# Designing a minibinder for an ester cyclase

The target is an ester cyclase from the Terrabacteria group.

Target sequence: MVSDLDAAHHELSLSTPTPRRHAMSSTQELKARARRLAEEVFGQGDLAVADELVSADYAHNVPGDQPTPGLAGLKEWVTLMHRTFPDFHVIVEDEIAEGDRVVQRLTTRGTHQGELLGVPPTGKKVSIPVIEINRVGPDGKFVEHWSSVDLLGLLQQLGALPTELSAQA

Starting binder: SSREEQIRRVERILRRIDEALEILERIRERLKEREANDGDPDVALELWMVSYAEAVLEELKDRFEQRLRALRAQQ

Modelled complex:
């Protein structure tokens, strides 16, 4: 009887499944990778870190069709932002992670020093909120994102679009 | 506020949306001229930014037009 119970415990121990990769990704580790994506890749323009963190087939779930898919498209966006705003940087205001997803509330900032959308450099400082959701794949790289970026606010801060209608006196 | 004030506010918002859409169309035209002449790969990203902003404004326009019709129908 005692031997049978010991054998059963041994069998259960041997057949214990390895935790799934998504379940093994700690909330803190997922947040740390997402923070590096925000601060180092986007905020510092470190494209080598992008190769480390992001899948080549990275899916962009954004309004309209982003012209270049995958990691290459992410790199093109980062390059444009740093050419337009050489001091571009990202502040991670909040992070929530569950399962294979991390949500970040971000503030992006920069000084307008390169031509964008036909607007020559204005020297204006911009501050744009972003909500970003990233999903991690089995190998620990980000495989897709959903993004909400205040592009109207950006264009208004650059002076390309009117900021508001007069309330009328 | 009066219903008449609400109608005037919505009408002002719609005019500002139309002004913004017109500006975005001029930006698109200039970007397309650049693309044809220079083949600048950044133009595709900038065109996407214009399309993003246009989509948001068109959705807002539809919502405010519906609101305006509802306000006028109550008079």
């Amino acid at each position: 009887m005692v031997s049978d119970l010991d054998a059963a415990h041994h069998e259960l121990s041997l057949s214990t499944p390895t935790p799934r990769r998504h379940a093994m990704s700690s909330t803190q580790e997922l947040k740390a990778r997402a923070r590096r994506l925000a601060e180092e890749v986007f905020g510092q323009g470190d494209l080598a870190v992008a190769d480390e963190l992001v899948s080549a087939d990275y899916a962009h779930n954004v309004p309209g069709d982003q012209p270049t898919p995958g990691l290459a498209g992410l790199k093109e966006w980062v390059t444009l932002m740093h050419r337009t705003f050489p001091d571009f940087h990202v502040i991670v205001e909040d992070e929530i992670a569950e399962g294979d997803r991390v949500v970040q509330r971000l503030t992006t900032r920069g000084t307008h020093q390169g031509e964008l959308l036909g607007v020559p450099p204005t020297g204006k400082k911009v501050s744009i909120p972003v909500i970003e959701i990233n999903r991690v794949g089995p190998d620990g790289k980000f495989v897709e994102h959903w993004s909400s970026v205040d592009l109207l606010g950006l264009l208004q801060q650059l002076g390309a679009l009117p900021t508001e209608l007069s309330a009328q006196a | 506020s009066s219903r008449e004030e609400q109608i005037r506010r919505v009408e002002r918002i719609l005019r500002r949306i139309d002004e913004a859409l017109e500006i975005l169309e001029r930006i698109r035209e200039r970007l397309k001229e650049r693309e044809a002449n220079d083949g600048d790969p950044d133009v595709a990203l900038e065109l996407w930014m214009v399309s993003y902003a246009e989509a948001v404004l068109e959705e807002l326009k539809d919502r405010f037009e519906q609101r305006l019709r509802a306000l006028r129908a109550q008079q």

Every structure and outcome here is computed, not measured.

## Along both binder helices

Q: With the mutations R12Q, I23F, A44L and M49V, is the binder predicted to be better, worse or equivalent?

A: Far worse. In the starting design, helix 1 uses Arg12 to hydrogen-bond to the backbone of target Ala167, and Ile23 to touch target Leu161. On helix 2, Ala44 meets target Pro67, while Met49 lies against target Trp77, Leu116, Leu117 and Leu151. The variant cannot be placed reliably, so its contacts are unknown. Shortening Met49 may leave a hydrophobic gap, but no single mutation can be blamed.

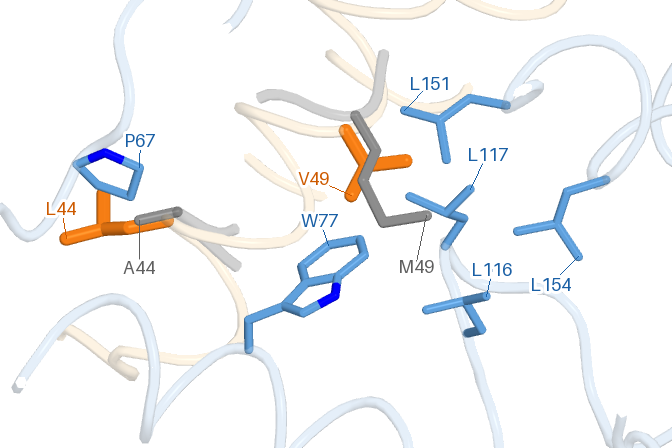
M49V and A44L near target Pro67, Trp77, Leu116, Leu117 and Leu151, with old side chains gray, new ones orange and target residues blue. Here and below, any dashes link polar atoms that lie close in one sampled model; the description keeps to bonds found in a majority of the models.

Q: How does predicted affinity change with A20S?

A: It holds steady, and the starting design stays. Ala20, on helix 1, only grazes target Leu161. Serine adds a hydroxyl but makes just faint contact with target Leu161 and Pro162.

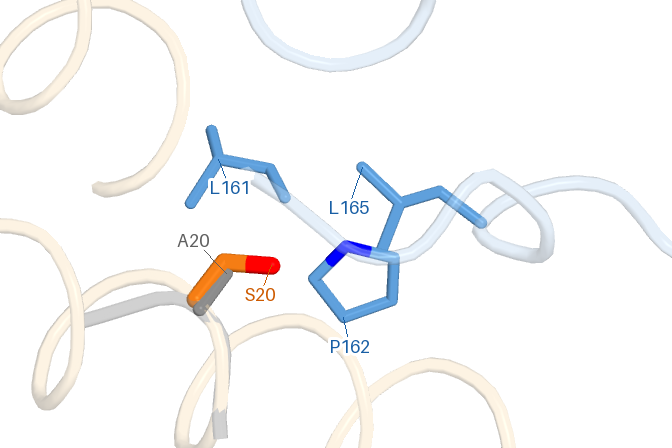
A20S beside target Leu161, Pro162 and Leu165.

Q: Is the A53I variant likely to gain or lose affinity?

A: It is predicted to gain a great deal, and becomes the best design so far. Ala53, on helix 2, hardly reaches target Leu155. Isoleucine nestles against target Leu151, Leu152 and Leu155, and binder Phe64 also picks up target Ala167. The larger, branched side chain probably fills space that alanine leaves empty, shielding the leucines from water.

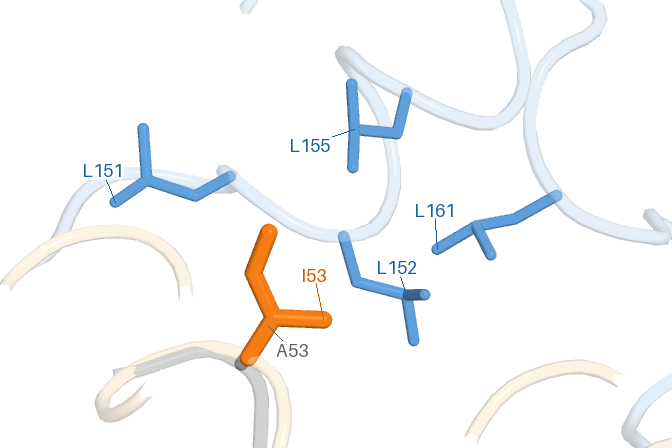
A53I among target Leu151, Leu152, Leu155 and Leu161.

## The target's C-terminal loop and Arg83

Q: If you ordered the R16K variant, should you expect better or worse binding than from the best design so far?

A: Neither; the prediction is about the same, and Arg16 stays. This helix 1 arginine rests against target Glu164, forming a salt bridge and a hydrogen bond to its backbone. Lysine keeps the positive charge but only brushes target Pro162, Glu164 and Leu165, and binder Arg9 loses contact with target Ala167. Those particular interactions appear dispensable.

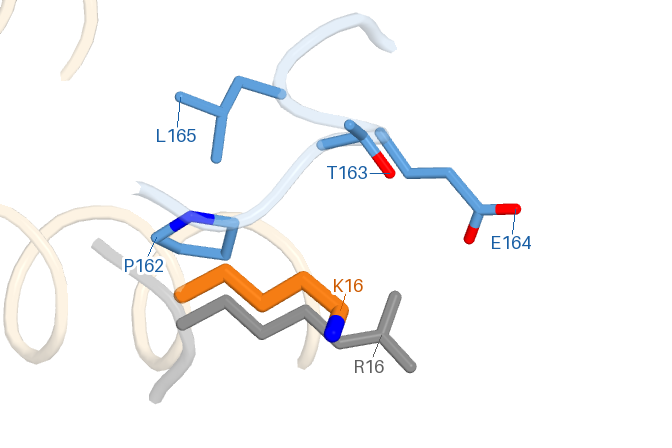
R16K beside target Pro162, Thr163, Glu164 and Leu165.

Q: Do A20S, L24M, F64N and R67Y together disrupt the modelled association?

A: No, they promote it, and all four are carried into the new best design. On helix 1, Ser20 loosens alanine's contact with target Pro162, while flexible Met24 keeps leucine's contact with target Leu161 and adds Leu155. On helix 2, Asn64 trades phenylalanine's packing against target Ser166 and Ala167 for a hydrogen bond to the backbone of target Leu165. Tyr67 covers target Ala167, where arginine has no stable contact. Binder Ile17 and Val56 also gain target Leu165 and Leu152, respectively. Broader nonpolar contact may explain the gain, but the credit belongs to the group.

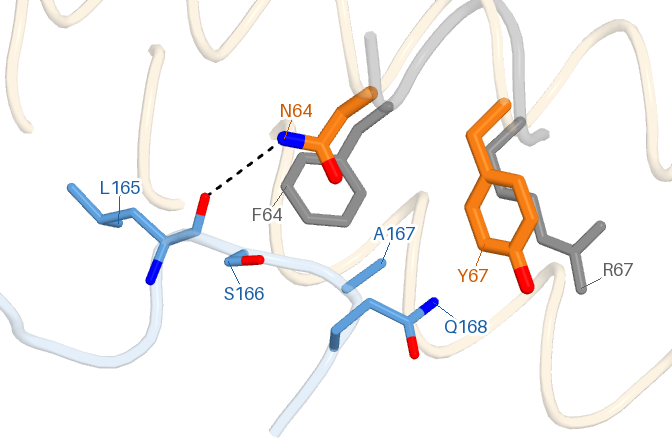
F64N and R67Y beside target Leu165, Ser166, Ala167 and Gln168.

Q: Does D42H make a better, worse or equivalent binder in the prediction?

A: An equivalent one, so Asp42 stays. On helix 2, it forms a salt bridge with target Arg83. Histidine instead leans on target Thr79, Leu80 and Arg83, and binder Asp40 takes over the salt bridge, which may compensate. Binder Arg34 pairs with target Glu115 but also nears the like-charged Arg83, while binder Trp48 loses target Trp77.

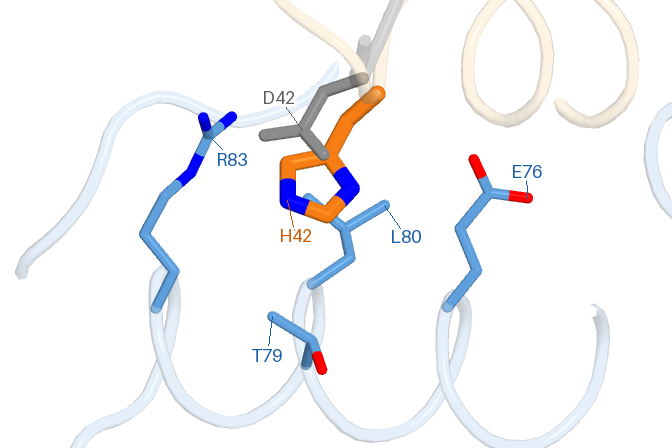
D42H near target Glu76, Thr79, Leu80 and Arg83.

Q: What happens to predicted affinity with R16Y?

A: It falls, and Arg16 is kept. Tyrosine loses arginine's bonds to target Glu164 and its packing against target Leu165, finding no stable partner. The binder shifts, pulling its Arg9 from target Ala167 and its Ile13 from target Leu165 and Ser166. Since lysine is tolerated without the salt bridge, the problem may be replacing a flexible, positive side chain with a bulky, neutral ring.

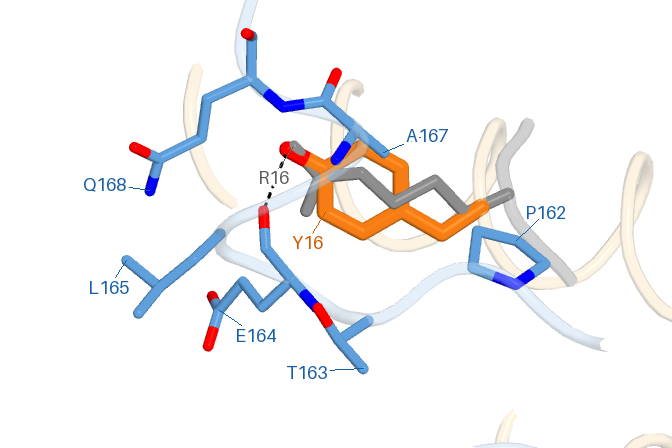
R16Y near target Pro162, Glu164, Leu165 and Ala167.

## From the target's Pro63 loop to its leucines

Q: Is Y52W likely to gain or lose affinity?

A: Likely neither, so Tyr52 remains. This helix 2 residue touches target Pro63 and Leu151 and hydrogen-bonds to the backbone of target Val149. Tryptophan gives up that bond but spreads across target Val62, Pro63, Val149 and Leu151, while binder Arg34 gains a salt bridge with target Glu115. Extra packing may offset the lost bond.

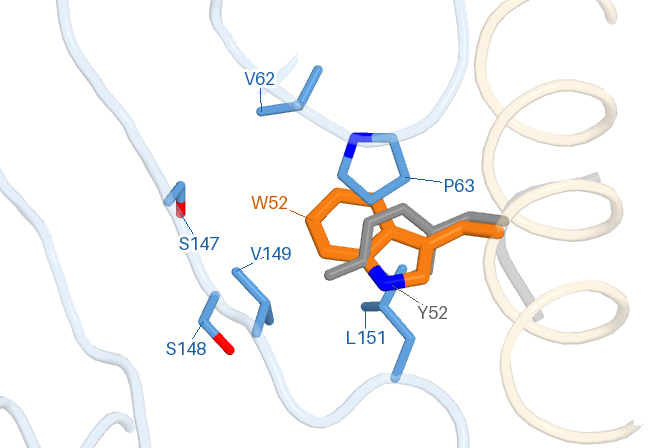
Y52W beside target Val62, Pro63, Val149 and Leu151.

Q: Would a variant with V10S, R16F, I23M and L31F be expected to bind better or worse than the best design so far?

A: Far worse, and it is dropped. All four mutations lie on helix 1. Ser10 loses valine's faint contact with target Ala167, Met23 keeps target Leu161, and Phe31 presses more fully on target Leu117. Phe16 touches target Pro162 and Leu165 but cannot make arginine's bonds to target Glu164. The binder shifts, with its Arg9 and Ile13 both leaving target Ala167. This resembles R16Y and casts suspicion on the ring, without isolating it.

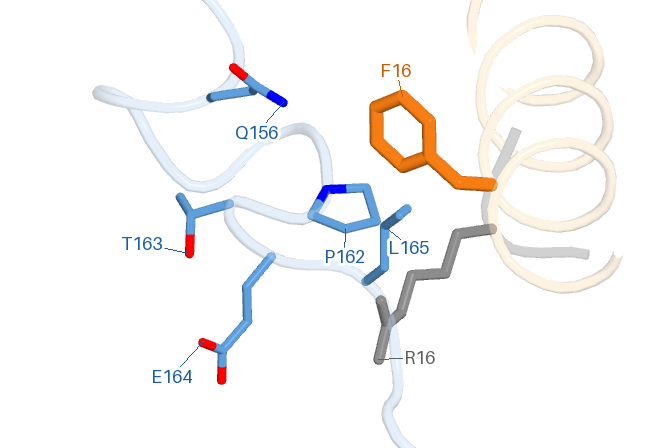
R16F near target Pro162, Thr163, Glu164 and Leu165.

Q: Do L21Q, A44S, L45I and Y52Q disrupt the predicted association?

A: No, it is essentially unaffected, and none is adopted. Binder position 21, on helix 1, has no lasting target contact either way. On helix 2, Ser44 still meets target Pro67, while Ile45 loses that proline but keeps target Glu76, Trp77 and Leu80. Gln52 retains target Leu151 and hydrogen-bonds to the backbone of target Pro63 instead of Val149. Binder Leu60 also settles against target Leu165. Most of the packing survives, which may explain the tolerance.

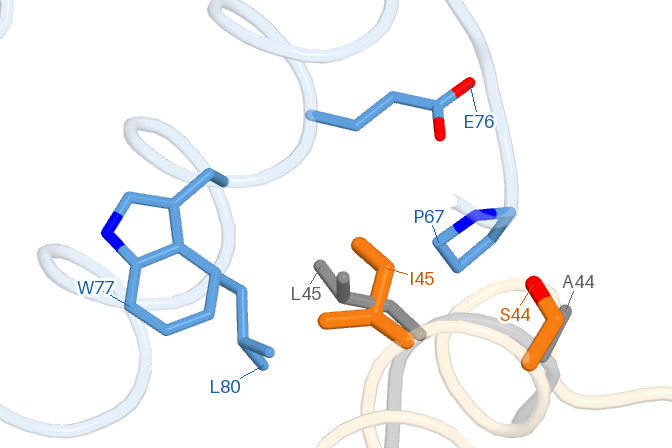
L45I and A44S near target Pro67, Glu76, Trp77 and Leu80.

Q: Is I23L predicted to give a better, worse or equivalent binder?

A: An equivalent one, and Ile23 stays on helix 1. Isoleucine sits against target Leu161, whereas leucine only skims target Ala160 and Leu161. Binder Met24 loses Leu161 too, so close packing there seems to matter little in this design.

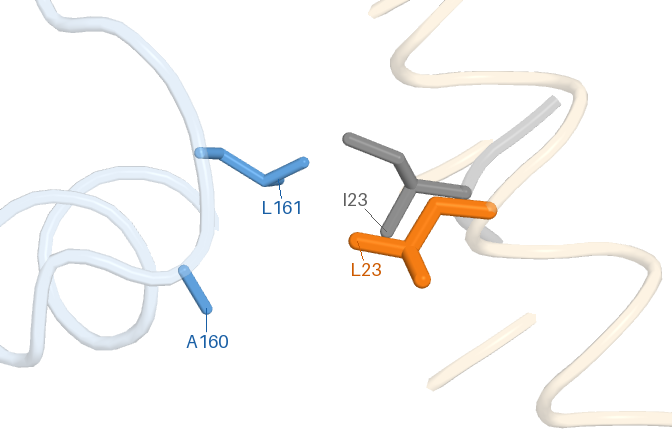
I23L beside target Ala160 and Leu161.

## Around target Leu152, Leu165 and Ala167

Q: How does predicted affinity respond to I13R, L31V, V50M and L57Y?

A: It falls sharply, and the variant is discarded. On helix 1, Ile13 lies against target Leu165, Ser166 and Ala167, while arginine finds no stable contact. Binder Val31 and Met50 both firm up light contacts with target Leu117, and Tyr57 keeps leucine's contact with target Leu152. Binder Arg34 pairs with target Glu115, but binder Arg9, Ile17 and Met24 lose target Ala167, Leu165 and Leu155, respectively. A charge replacing a nonpolar anchor is a plausible cause, though I13R is not tested alone.

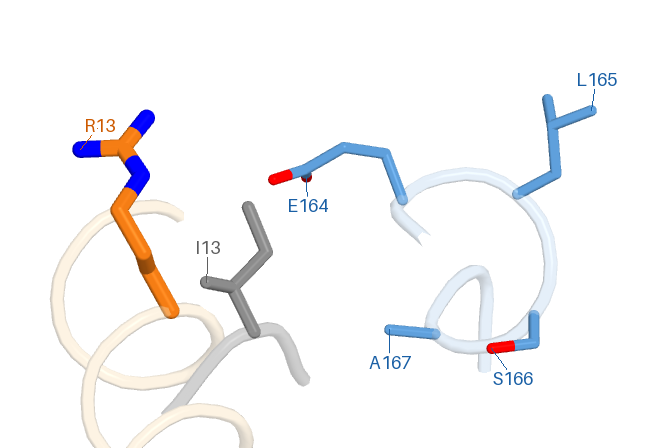
I13R near target Glu164, Leu165, Ser166 and Ala167.

Q: Is Y67R likely to gain or lose affinity?

A: Likely neither, and Tyr67 stays on helix 2. The restored arginine hardly reaches target Ala167, which tyrosine covers, and binder Asn64 loses its hydrogen bond to target Leu165. Neither interaction seems essential to the earlier four-mutation gain.

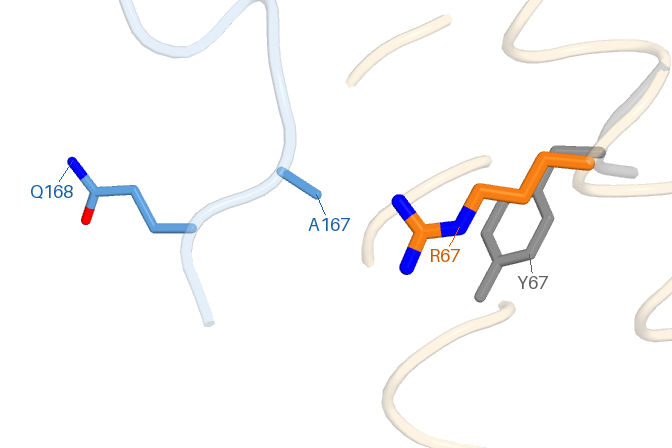
Y67R beside target Ala167 and Gln168.

Q: If you ordered L60M, would you expect better or worse binding than from the best design so far?

A: About the same, so Leu60 remains. On helix 2, leucine only grazes target Leu152 and Leu165, while methionine fits against both. However, binder Val56 loses target Leu152 and binder Asn64 loses its hydrogen bond, so gains and losses may cancel.

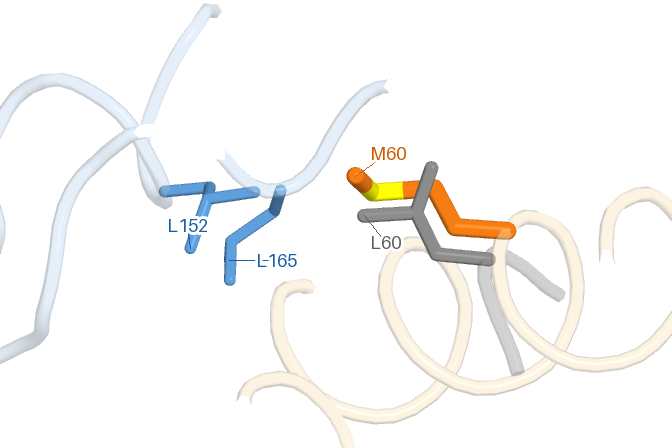
L60M near target Leu152 and Leu165.

Q: Do E4P, K32E, Y52Q and Y67F disrupt the modelled association?

A: No, it is about unchanged, and none is kept. Binder positions 4 and 32, on helix 1, have no stable target contacts before or after. Gln52 keeps target Pro63 and Leu151, again moving its hydrogen bond to the Pro63 backbone. Phe67 covers target Ala167 without tyrosine's hydroxyl. Binder Trp48 and Val56 lose target Trp77 and Leu152, respectively, at no evident net cost.

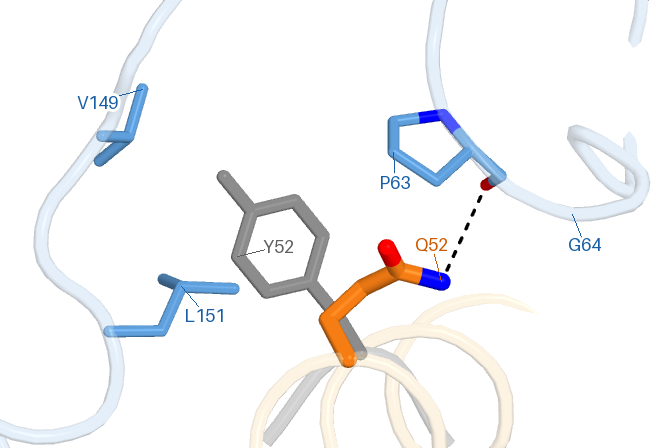
Y52Q near target Pro63, Gly64, Val149 and Leu151.

## What this target wants from a binder

The best design overall carries A20S, L24M, A53I, F64N and R67Y. It has a confidently modelled interface and is predicted to bind far better than the start.

Final binder: SSREEQIRRVERILRRIDESLEIMERIRERLKEREANDGDPDVALELWMVSYIEAVLEELKDRNEQYLRALRAQQ

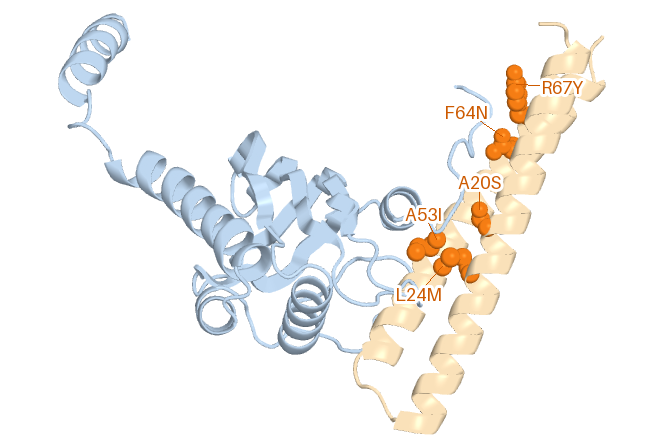
The whole final complex, with the target pale blue, the binder pale orange and side chains that differ from the start as orange spheres.

Above all, the predictions favor covering target Leu151, Leu152 and Leu155 with nonpolar side chains. Isoleucine at binder position 53 is the one isolated improvement, with binder Met24, Val56 and Leu57 sharing that patch. Binder Leu45, Trp48 and Met49 extend the hydrophobic face around target Pro67, Trp77 and Leu117, though their individual worth is untested.

Along the target's C-terminal loop, the predictions favor nonpolar Ile13 and a flexible, positive residue at binder position 16. Binder position 52 accepts tyrosine, tryptophan or, in the combinations tried, glutamine, and positions 20, 23, 42, 60 and 67 also tolerate change.

The predictions argue against an aromatic ring at binder position 16. Arginine at 13 and valine at 49 also deserve caution, although both appear only alongside other mutations.